Substitutions in a nanobody designed against HisH

Our target was the imidazole glycerol phosphate synthase subunit HisH from a Candidatus Bathyarchaeota archaeon.

Target sequence: MLKFAIVNYGVGNLRNVKRGFENLGVNASITNDQKEILESDAIIFPGVGAFAEAMKNLSPIKNELKETITAGKPVFGICLGLQLLFTKSHEGGVSYGLGLVKGEITKILANVKLPHIGWNTIEIARKNPIVEGIPNNSFMYFVHTYIPKPTQEEVTVAETEYGTRFPSIIAKKNVFATQFHPEKSGKTGLKILENFVKIVKR

Starting nanobody: QVQLQESGGGLVQAGGSLRLSCAASGNSFSTYLVGWYRQAPGKEREFVAGIYGDRTSYADSVKGRFTISRDNAKNTVYLQMNSLKPEDTAVYYCAALSGSGLYEYWGQGTQVTVSS

Structure prediction before any mutation:
């Protein structure tokens, strides 16, 4: 049975993420213990909340996390967790992330209400195992004010429009992430989690 | 709580049209994601069309032939199905997902049969 570590850095309701993976036959644990995270079969970076506060809480294990992920450990980031994978964020000033994906997190600069809350579609831009069986223009649940701006276009698997276009699914080697909450996006969102489990199984 | 009732199914010849209705009773679902799904015998239930506010989405197999719409005054969502094909034969289900993503409601389904 696979063991997934859902990183608890003190923000958000993580029960839906845990249940989503448990329904897929995964032993999912919510944890802040370094040993448990590093020994897991995959690392899940969940949540909503402040970028800088999350990175402060991750700071003691940041180097070990980067090392194990670069060595091949699968990662799935959700919302804030996607953003933590990037070089830096402009939320509340400049804060540096894990730097696993080159690029920046910036505020949505458009004449729209913020935060972006509710159902919106994803347009699949690139084939990837993470979107296997996901219909183009599927509805997913979003709640965010900031968006990723990767420097490399090839990491963008899907995009969403809300005043501006932004990557809503990112993939780079063993690192996968969604700006939306697949655990709150119904059956199609749960299919994204299933695809990640299949990727971890190889 | 929302209760959903589909209507408008039936038997139609290929090339014909049908209009499905999904009426909600109980609470209004005007702020919900409402979708149509279908299930043919021996197959998995598949997405057909969805509507959230002004946003709509369609499965590739029905794009250009089916149109989803909403009448909030009647608390009803419609699926206009044109240029029907035998492969559209299925039980069609209406589903509503709350704006928080926490609640999911399903109707009983309505049979659509398209003959050659």
């Amino acid at each position: 049975m696979l063991k997934f570590a859902i990183v608890n850095y003190g923000v958000g309701n993580l029960r839906n993420v845990k249940r989503g993976f448990e329904n897929l036959g995964v032993n999912a644990s919510i944890t802040n213990d370094q040993k448990e995270i590093l020994e897991s079969d995959a690392i899940i970076f969940p949540g909503v909340g402040a970028f800088a506060e999350a990175m402060k809480n991750l700071s003691p294990i940041k180097n070990e996390l980067k090392e194990t992920i670069t060595a091949g450990k699968p990662v799935f980031g959700i919302c804030l967790g996607l953003q933590l994978l990037f070089t830096k964020s402009h939320e509340g000033g400049v804060s540096y992330g894990l730097g696993l994906v080159k690029g920046e997190i910036t505020k949505i600069l458009a004449n729209v209400k913020l935060p972006h809350i509710g159902w919106n579609t994803i347009e699949i831009a690139r084939k990837n195992p993470i979107v296997e069986g996901i219909p183009n223009n599927s509805f997913m649940y979003f709640v965010h004010t900031y968006i990723p701006k990767p420097t490399q276009e090839e990491v963008t698997v899907a995009e969403t429009e809300y005043g501006t276009r932004f990557p809503s699914i990112i993939a780079k080697k063993n690192v996968f992430a969604t700006q939306f909450h697949p655990e709150k996006s119904g059956k199609t969102g749960l299919k994204i989690l299933e695809n990640f489990v299949k990727i971890v199984k190889r | 709580q929302v209760q959903l009732q589909e209507s408008g199914g039936g038997l139609v010849q290929a090339g014909g049209s049908l209009r499905l209705s999904c009426a909600a009773s109980g609470n209004s679902f005007s702020t919900y994601l409402v979708g149509w799904y279908r299930q043919a015998p021996g197959k998995e239930r598949e997405f057909v069309a969805g509507i959230y506010g002004d946003r709509t989405s369609y499965a590739d197999s029905v794009k250009g032939r089916f149109t989803i719409s909403r009448d909030n005054a009647k608390n009803t969502v419609y699926l206009q199905m044109n240029s029907l094909k035998p492969e559209d034969t299925a039980v069609y289900y209406c589903a509503a997902l709350s704006g928080s993503g926490l609640y999911e409601y399903w109707g009983q389904g309505t049979q659509v049969t398209v003959s050659s």

Every structure and every effect on binding here was a computer prediction, not a measurement.

We began by changing the nanobody's tyrosine 52 to leucine and leucine 97 to lysine, numbering sequentially along each chain. Tyr52, in CDR2, lay against the target's Gly118, Trp119 and Phe139, and Leu97, in CDR3, against that same tryptophan. The pair appeared detrimental to predicted binding, so the starting design remained the current lead. No reliable pose emerged. Losing a ring or putting a charge beside these aromatic residues could each have been responsible.

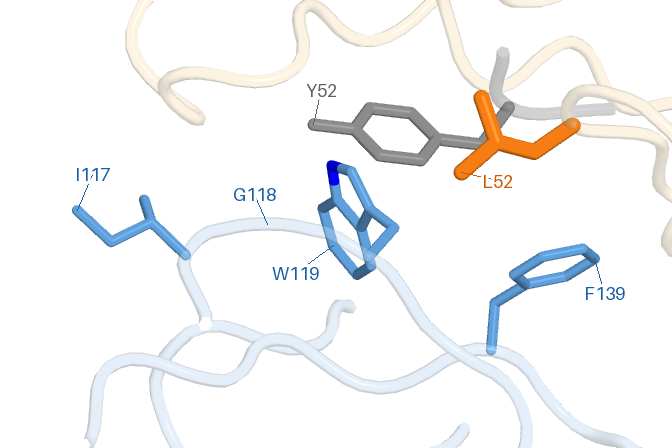
Tyrosine 52 to leucine, with the old side chain in gray, the new in orange, and target residues including Trp119 and Phe139 in blue. The close-ups each come from a single predicted structure, whose polar contacts are dashed; the text follows the consensus of the predictions, so the two can differ.

Next came serine 57 to tyrosine, in CDR2. The serine hydrogen-bonded to the backbone of the target's Asn137 and sat against Phe139. Here was the call: predicted binding was sharply down. The nanobody could not be placed with confidence, perhaps because so long a side chain could neither fit there nor keep the bond.

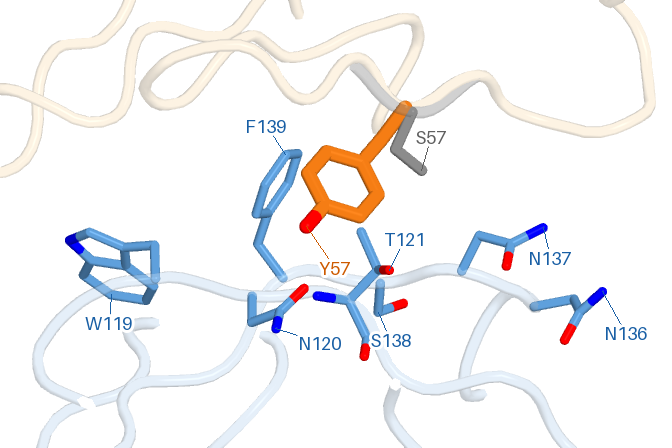
Serine 57 to tyrosine, laid onto the earlier pose, near the target's Asn137 and Phe139.

Then we had leucine 33 to tryptophan, in CDR1, with tyrosine 52 to isoleucine. Both original residues rested on the target's Trp119 and Phe139. The change seemed to hurt modelled binding badly and left no dependable pose. Tryptophan may have been too bulky, or the Tyr52 ring may again have been missed.

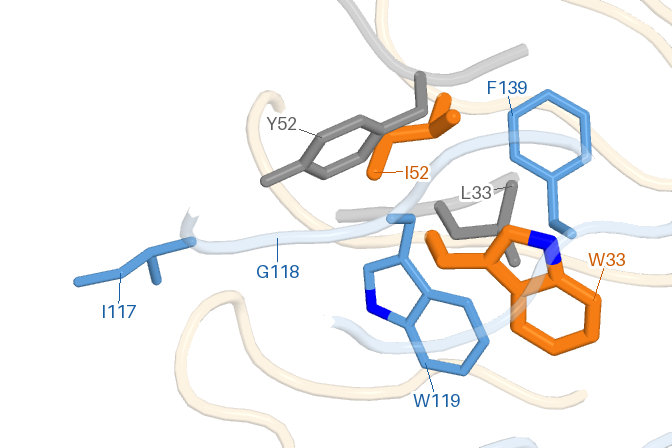
Tyrosine 52 to isoleucine and leucine 33 to tryptophan, by the target's Gly118, Trp119 and Phe139.

Another variant paired leucine 33 to valine with serine 100 to proline. Leu33 met the target's Trp119 and Phe139, while Ser100, in CDR3, grazed its Tyr141 and Lys184. This variant was predicted to bind about as strongly as the current lead, and was not kept. Valine retained both aromatic partners, proline settled against Tyr141 and Lys184, and the nanobody's Phe47 reached the target's Pro135. However, the backbone hydrogen bond from the nanobody's Ser98 to Trp119 disappeared, so gains and losses may have cancelled.

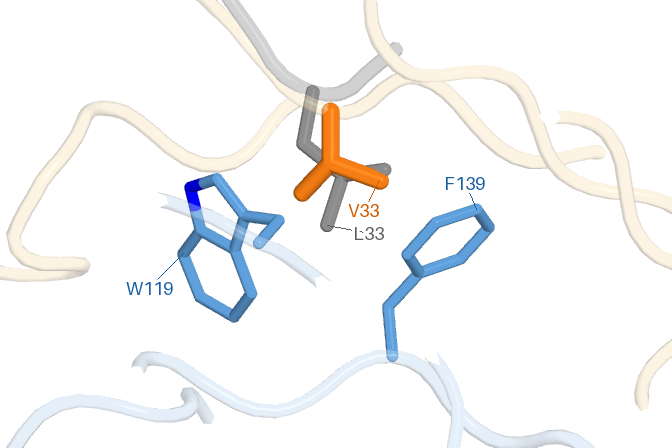
Leucine 33 to valine, beside the target's Trp119 and Phe139.

Leucine 33 to valine came up again, now with leucine 102 to isoleucine, at a CDR3 residue that brushed the target's Asn16. This combination appeared highly detrimental to computed binding, and its pose was uncertain. Since valine had been tolerated alongside proline, either isoleucine was costly or proline had masked a cost of valine.

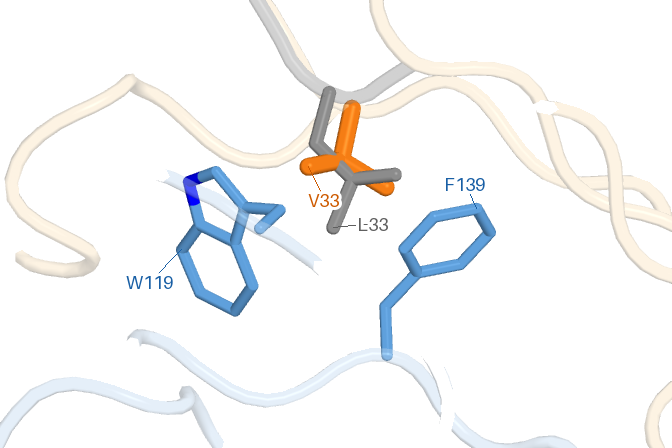
Leucine 33 to valine, with the target's Trp119 and Phe139.

That brought us to phenylalanine 29 to isoleucine and leucine 33 to tyrosine, both in CDR1. Phe29 had no regular contact with the target, whereas Leu33 lay on its Trp119 and Phe139. The computed call was that binding was up, and this became the current lead. Ile29 stayed off the interface, Tyr33 kept both partners, and the framework's Phe47 gained contact with the target's Pro135. A tyrosine ring plausibly fitted the two aromatics better, although an indirect contribution from Ile29 could not be excluded.

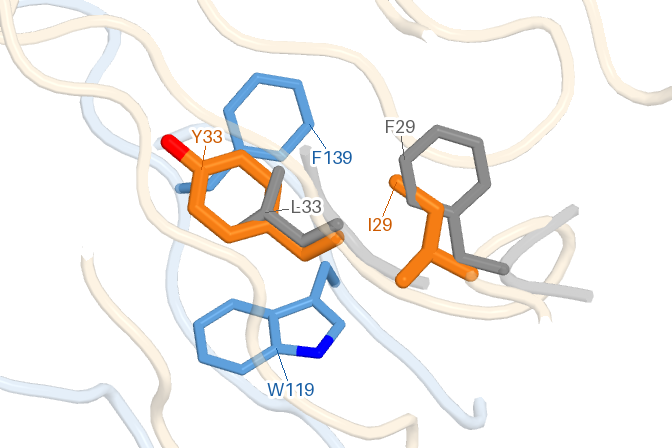
Leucine 33 to tyrosine and phenylalanine 29 to isoleucine, with the target's Trp119 and Phe139.

On that background came serine 98 to tryptophan and glutamate 104 to aspartate, in CDR3. The Ser98 backbone hydrogen-bonded to the target's Trp119, and Glu104 leaned on its Gly186. The change seemed to hurt predicted binding. Neither new residue held a steady contact, and those losses apparently outweighed new packing by the nanobody's Ser57 and Ser100.

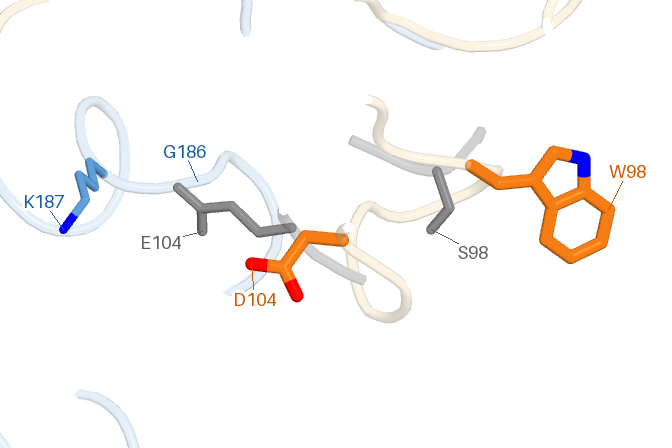
Glutamate 104 to aspartate and serine 98 to tryptophan, with the target's Gly186 and Lys187.

Glycine 99 to proline altered a CDR3 residue that, in the current lead, only skimmed the target's Trp119 and Tyr141. The variant was expected to bind less strongly than that lead. Proline kept just a faint contact with Tyr141. Its ring restricts the backbone and removes the amide hydrogen, which may have suited this loop poorly.

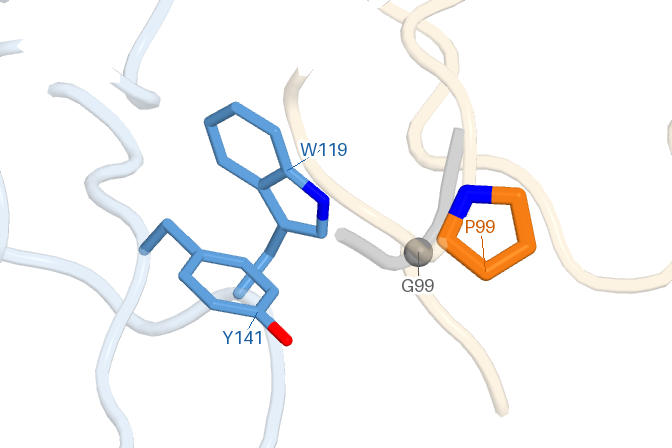
Glycine 99 to proline, near the target's Trp119 and Tyr141.

We stayed in that loop for leucine 97 to methionine and glycine 99 to leucine. Leu97 sat against the target's Trp119, which Gly99 touched lightly along with Tyr141. In the prediction, these appeared detrimental to binding. Yet Met97 kept Trp119 and added the target's Gly186, and the Leu99 backbone hydrogen-bonded to Tyr141. The contacts did not explain the result.

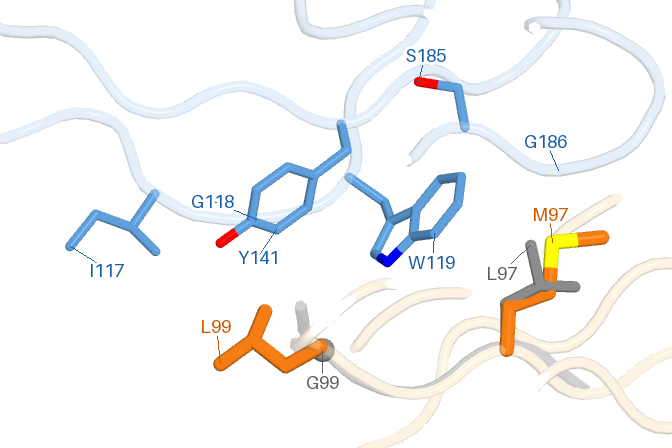
Leucine 97 to methionine and glycine 99 to leucine, by the target's Trp119, Tyr141 and Gly186.

Next were threonine 31 to asparagine, in CDR1, and tyrosine 103 to lysine, in CDR3. Neither original residue consistently touched the target. Here the call was that predicted binding was up, and both substitutions joined the current lead. The new residues made no steady contact either, so any benefit was presumably indirect, perhaps through loop shape.

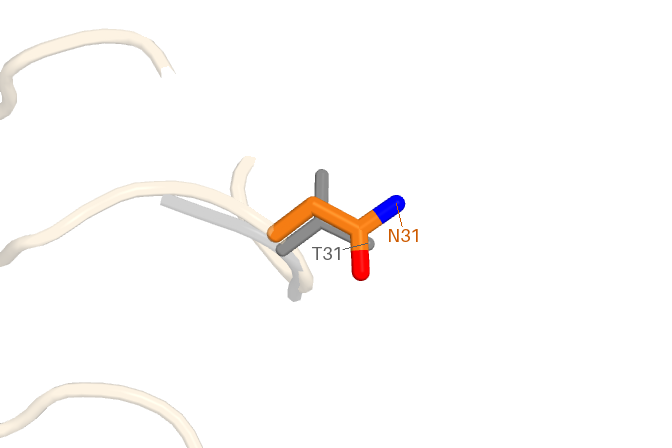
Threonine 31 to asparagine, with no target residue close enough to draw.

Then came tyrosine 33 to valine with serine 100 to glycine. Tyr33 rested on the target's Trp119 and Phe139, and Ser100 brushed its Tyr141 and Lys184. The change seemed to hurt computed binding severely. Those local contacts survived, but the nanobody lost the backbone hydrogen bonds from Ser98 to Trp119 and from Gly99 to Tyr141, and its Trp106 left the target's Lys187. A smaller side chain at 33 and a more flexible CDR3 may together have loosened the fit.

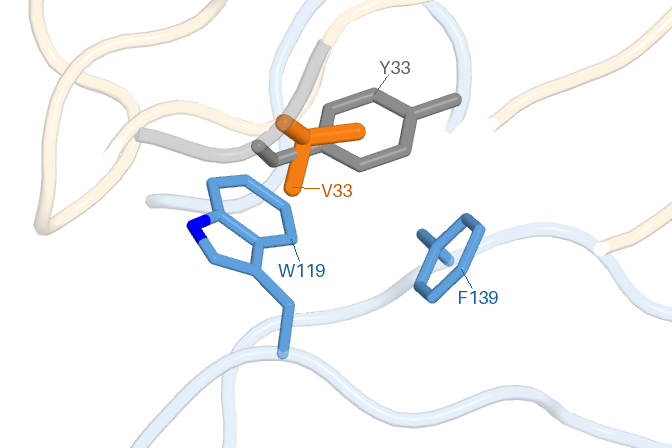
Tyrosine 33 to valine, beside the target's Trp119 and Phe139.

Isoleucine 51 to phenylalanine changed a CDR2 residue that scarcely reached the target's Phe139. This variant was predicted to bind far less strongly than the current lead, and it had no trustworthy pose. This position usually points into a nanobody's core, so a ring might have distorted the neighboring contact residues.

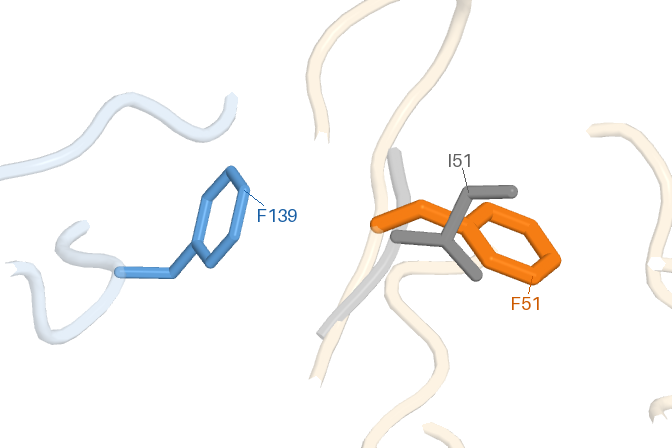
Isoleucine 51 to phenylalanine, near the target's Phe139.

The next pair was glycine 99 to lysine and glutamate 104 to arginine. In the current lead, the Gly99 backbone hydrogen-bonded to the target's Tyr141, and Glu104 grazed its Gly186 and Lys187. The pair appeared very detrimental to modelled binding, with no reliable placement. Added positive charge near the target's lysines could have been repulsive, or the loop may have needed its glycine.

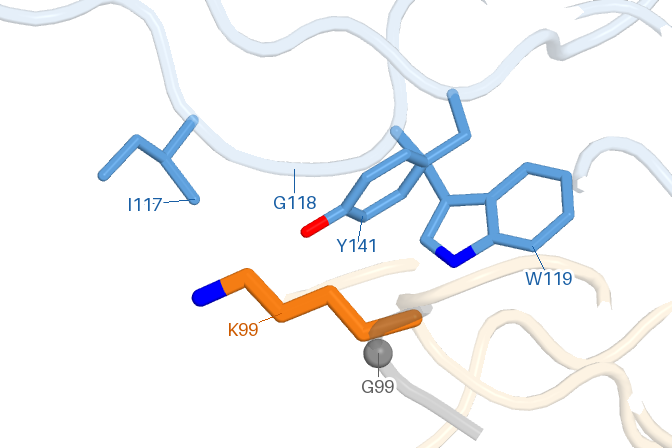
Glycine 99 to lysine, laid onto the earlier pose, near the target's Trp119 and Tyr141.

Back in CDR2, we had arginine 55 to serine. Arg55 hydrogen-bonded to the target's Asn120 and the backbone of Trp119, and lay along Asn120 and Phe139. The call was that predicted binding was steeply down, and the pose was unresolved. Serine was probably too short to replace either arginine's hydrogen bonds or its packing.

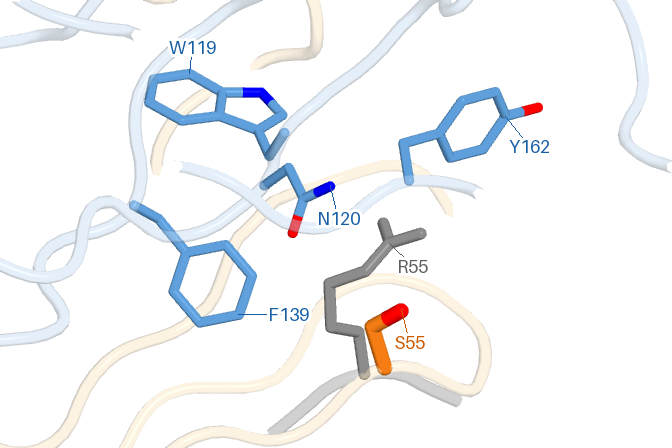
Arginine 55 to serine, with the target's Trp119, Asn120, Phe139 and Tyr162.

Glycine 50 to arginine came with isoleucine 51 to tyrosine. Both CDR2 residues had made only glancing contact with the target's Phe139. The change seemed to hurt predicted binding greatly, and no convincing pose was found. Crowding was a likely cause, though either substitution could have produced it.

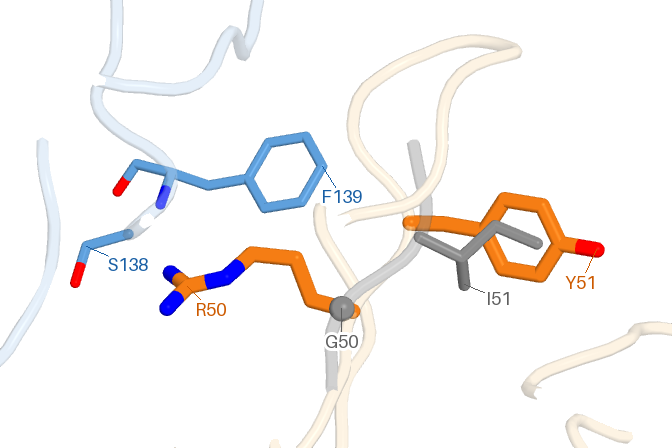
Glycine 50 to arginine and isoleucine 51 to tyrosine, laid onto the earlier pose, by the target's Ser138 and Phe139.

Glycine 101 to glutamine involved a CDR3 residue that lightly touched the target's Trp119 and Lys184. The variant was computed to bind more strongly than the current lead, and took its place. Gln101 had no steady target contact, however, and the backbone hydrogen bonds from the nanobody's Ser98 and Gly99 were gone. The contacts offered no explanation for the gain.

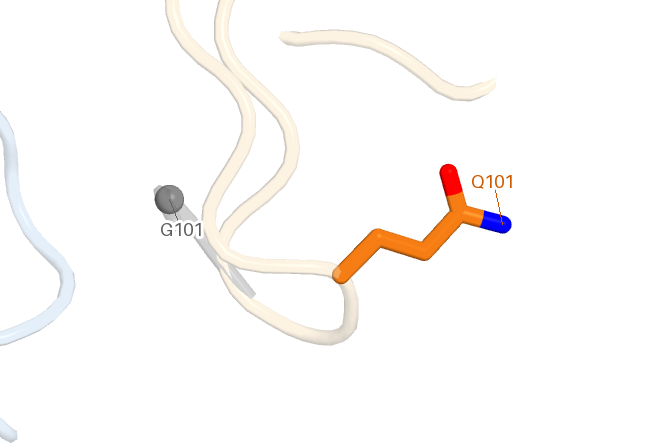
Glycine 101 to glutamine, with the earlier binder laid onto the variant's pose and no target residue close enough to draw.

We then had glycine 50 to tyrosine with glutamate 104 to aspartate. Gly50 skimmed the target's Phe139, and Glu104 its Gly186 and Lys187. These appeared strongly detrimental to predicted binding and gave no dependable pose. Position 50 may have lacked room for a ring, although Asp104 had also featured in an earlier setback.

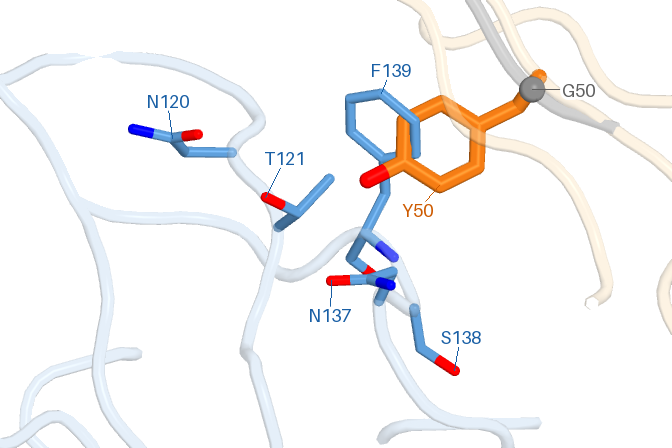
Glycine 50 to tyrosine, laid onto the earlier pose, near the target's Asn137, Ser138 and Phe139.

Isoleucine 51 to tyrosine was also paired with serine 57 to arginine. Ile51 brushed the target's Phe139, while Ser57 sat against that ring and hydrogen-bonded to the Asn137 backbone. The computed call was that binding was far down. The nanobody could not be placed reliably, and as with earlier enlargements at both positions, excess bulk was a plausible reason.

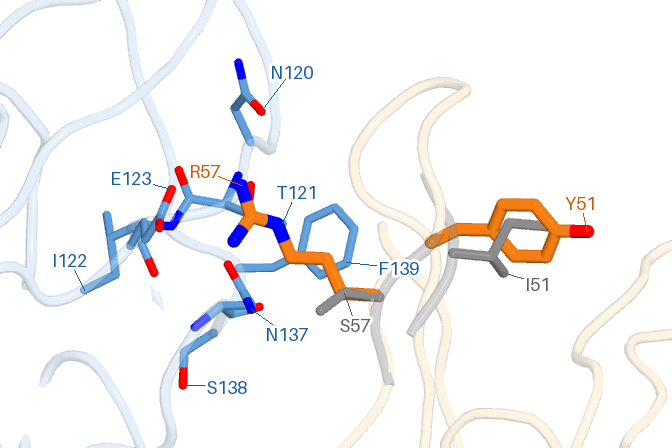
Serine 57 to arginine and isoleucine 51 to tyrosine, laid onto the earlier pose, by the target's Asn137 and Phe139.

The best design overall therefore carried phenylalanine 29 to isoleucine, threonine 31 to asparagine, leucine 33 to tyrosine, glycine 101 to glutamine and tyrosine 103 to lysine. Its interface was modelled with confidence, and it was predicted to bind far better than the start.

Final sequence: QVQLQESGGGLVQAGGSLRLSCAASGNSISNYYVGWYRQAPGKEREFVAGIYGDRTSYADSVKGRFTISRDNAKNTVYLQMNSLKPEDTAVYYCAALSGSQLKEYWGQGTQVTVSS

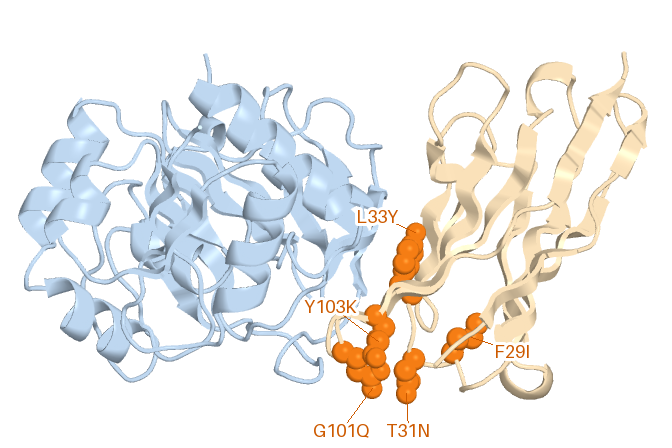
The whole final complex, with the target in pale blue, the nanobody in pale orange and the substituted side chains as orange spheres.

So what did this target want? The predictions favored a binder that covered the target's Trp119 and Phe139 with tyrosines at 33 and 52, with leucine at 97 also against Trp119. They favored a long hydrogen-bonding arginine at 55, reaching the target's Trp119 backbone and Asn120, and a small serine at 57 for its Asn137 backbone. Around that center, the nanobody's Phe47 met the target's Pro135, and its Leu102 met Asn16 and Lys184. Ile29, Asn31, Gln101 and Lys103 in the nanobody accompanied predicted gains without steady target contact, though only Gln101 was tested alone.

The predictions disfavored shortening Arg55, putting proline at 99, and adding bulk at 51 or 57. On the weaker evidence of paired substitutions, they also disfavored large residues at 50, losing the ring at 52, positive charge at 97, 99 or 104, and shortening Glu104 to aspartate. Above all, they favored keeping CDR2 as it began, since every variant that altered it was predicted to bind less well.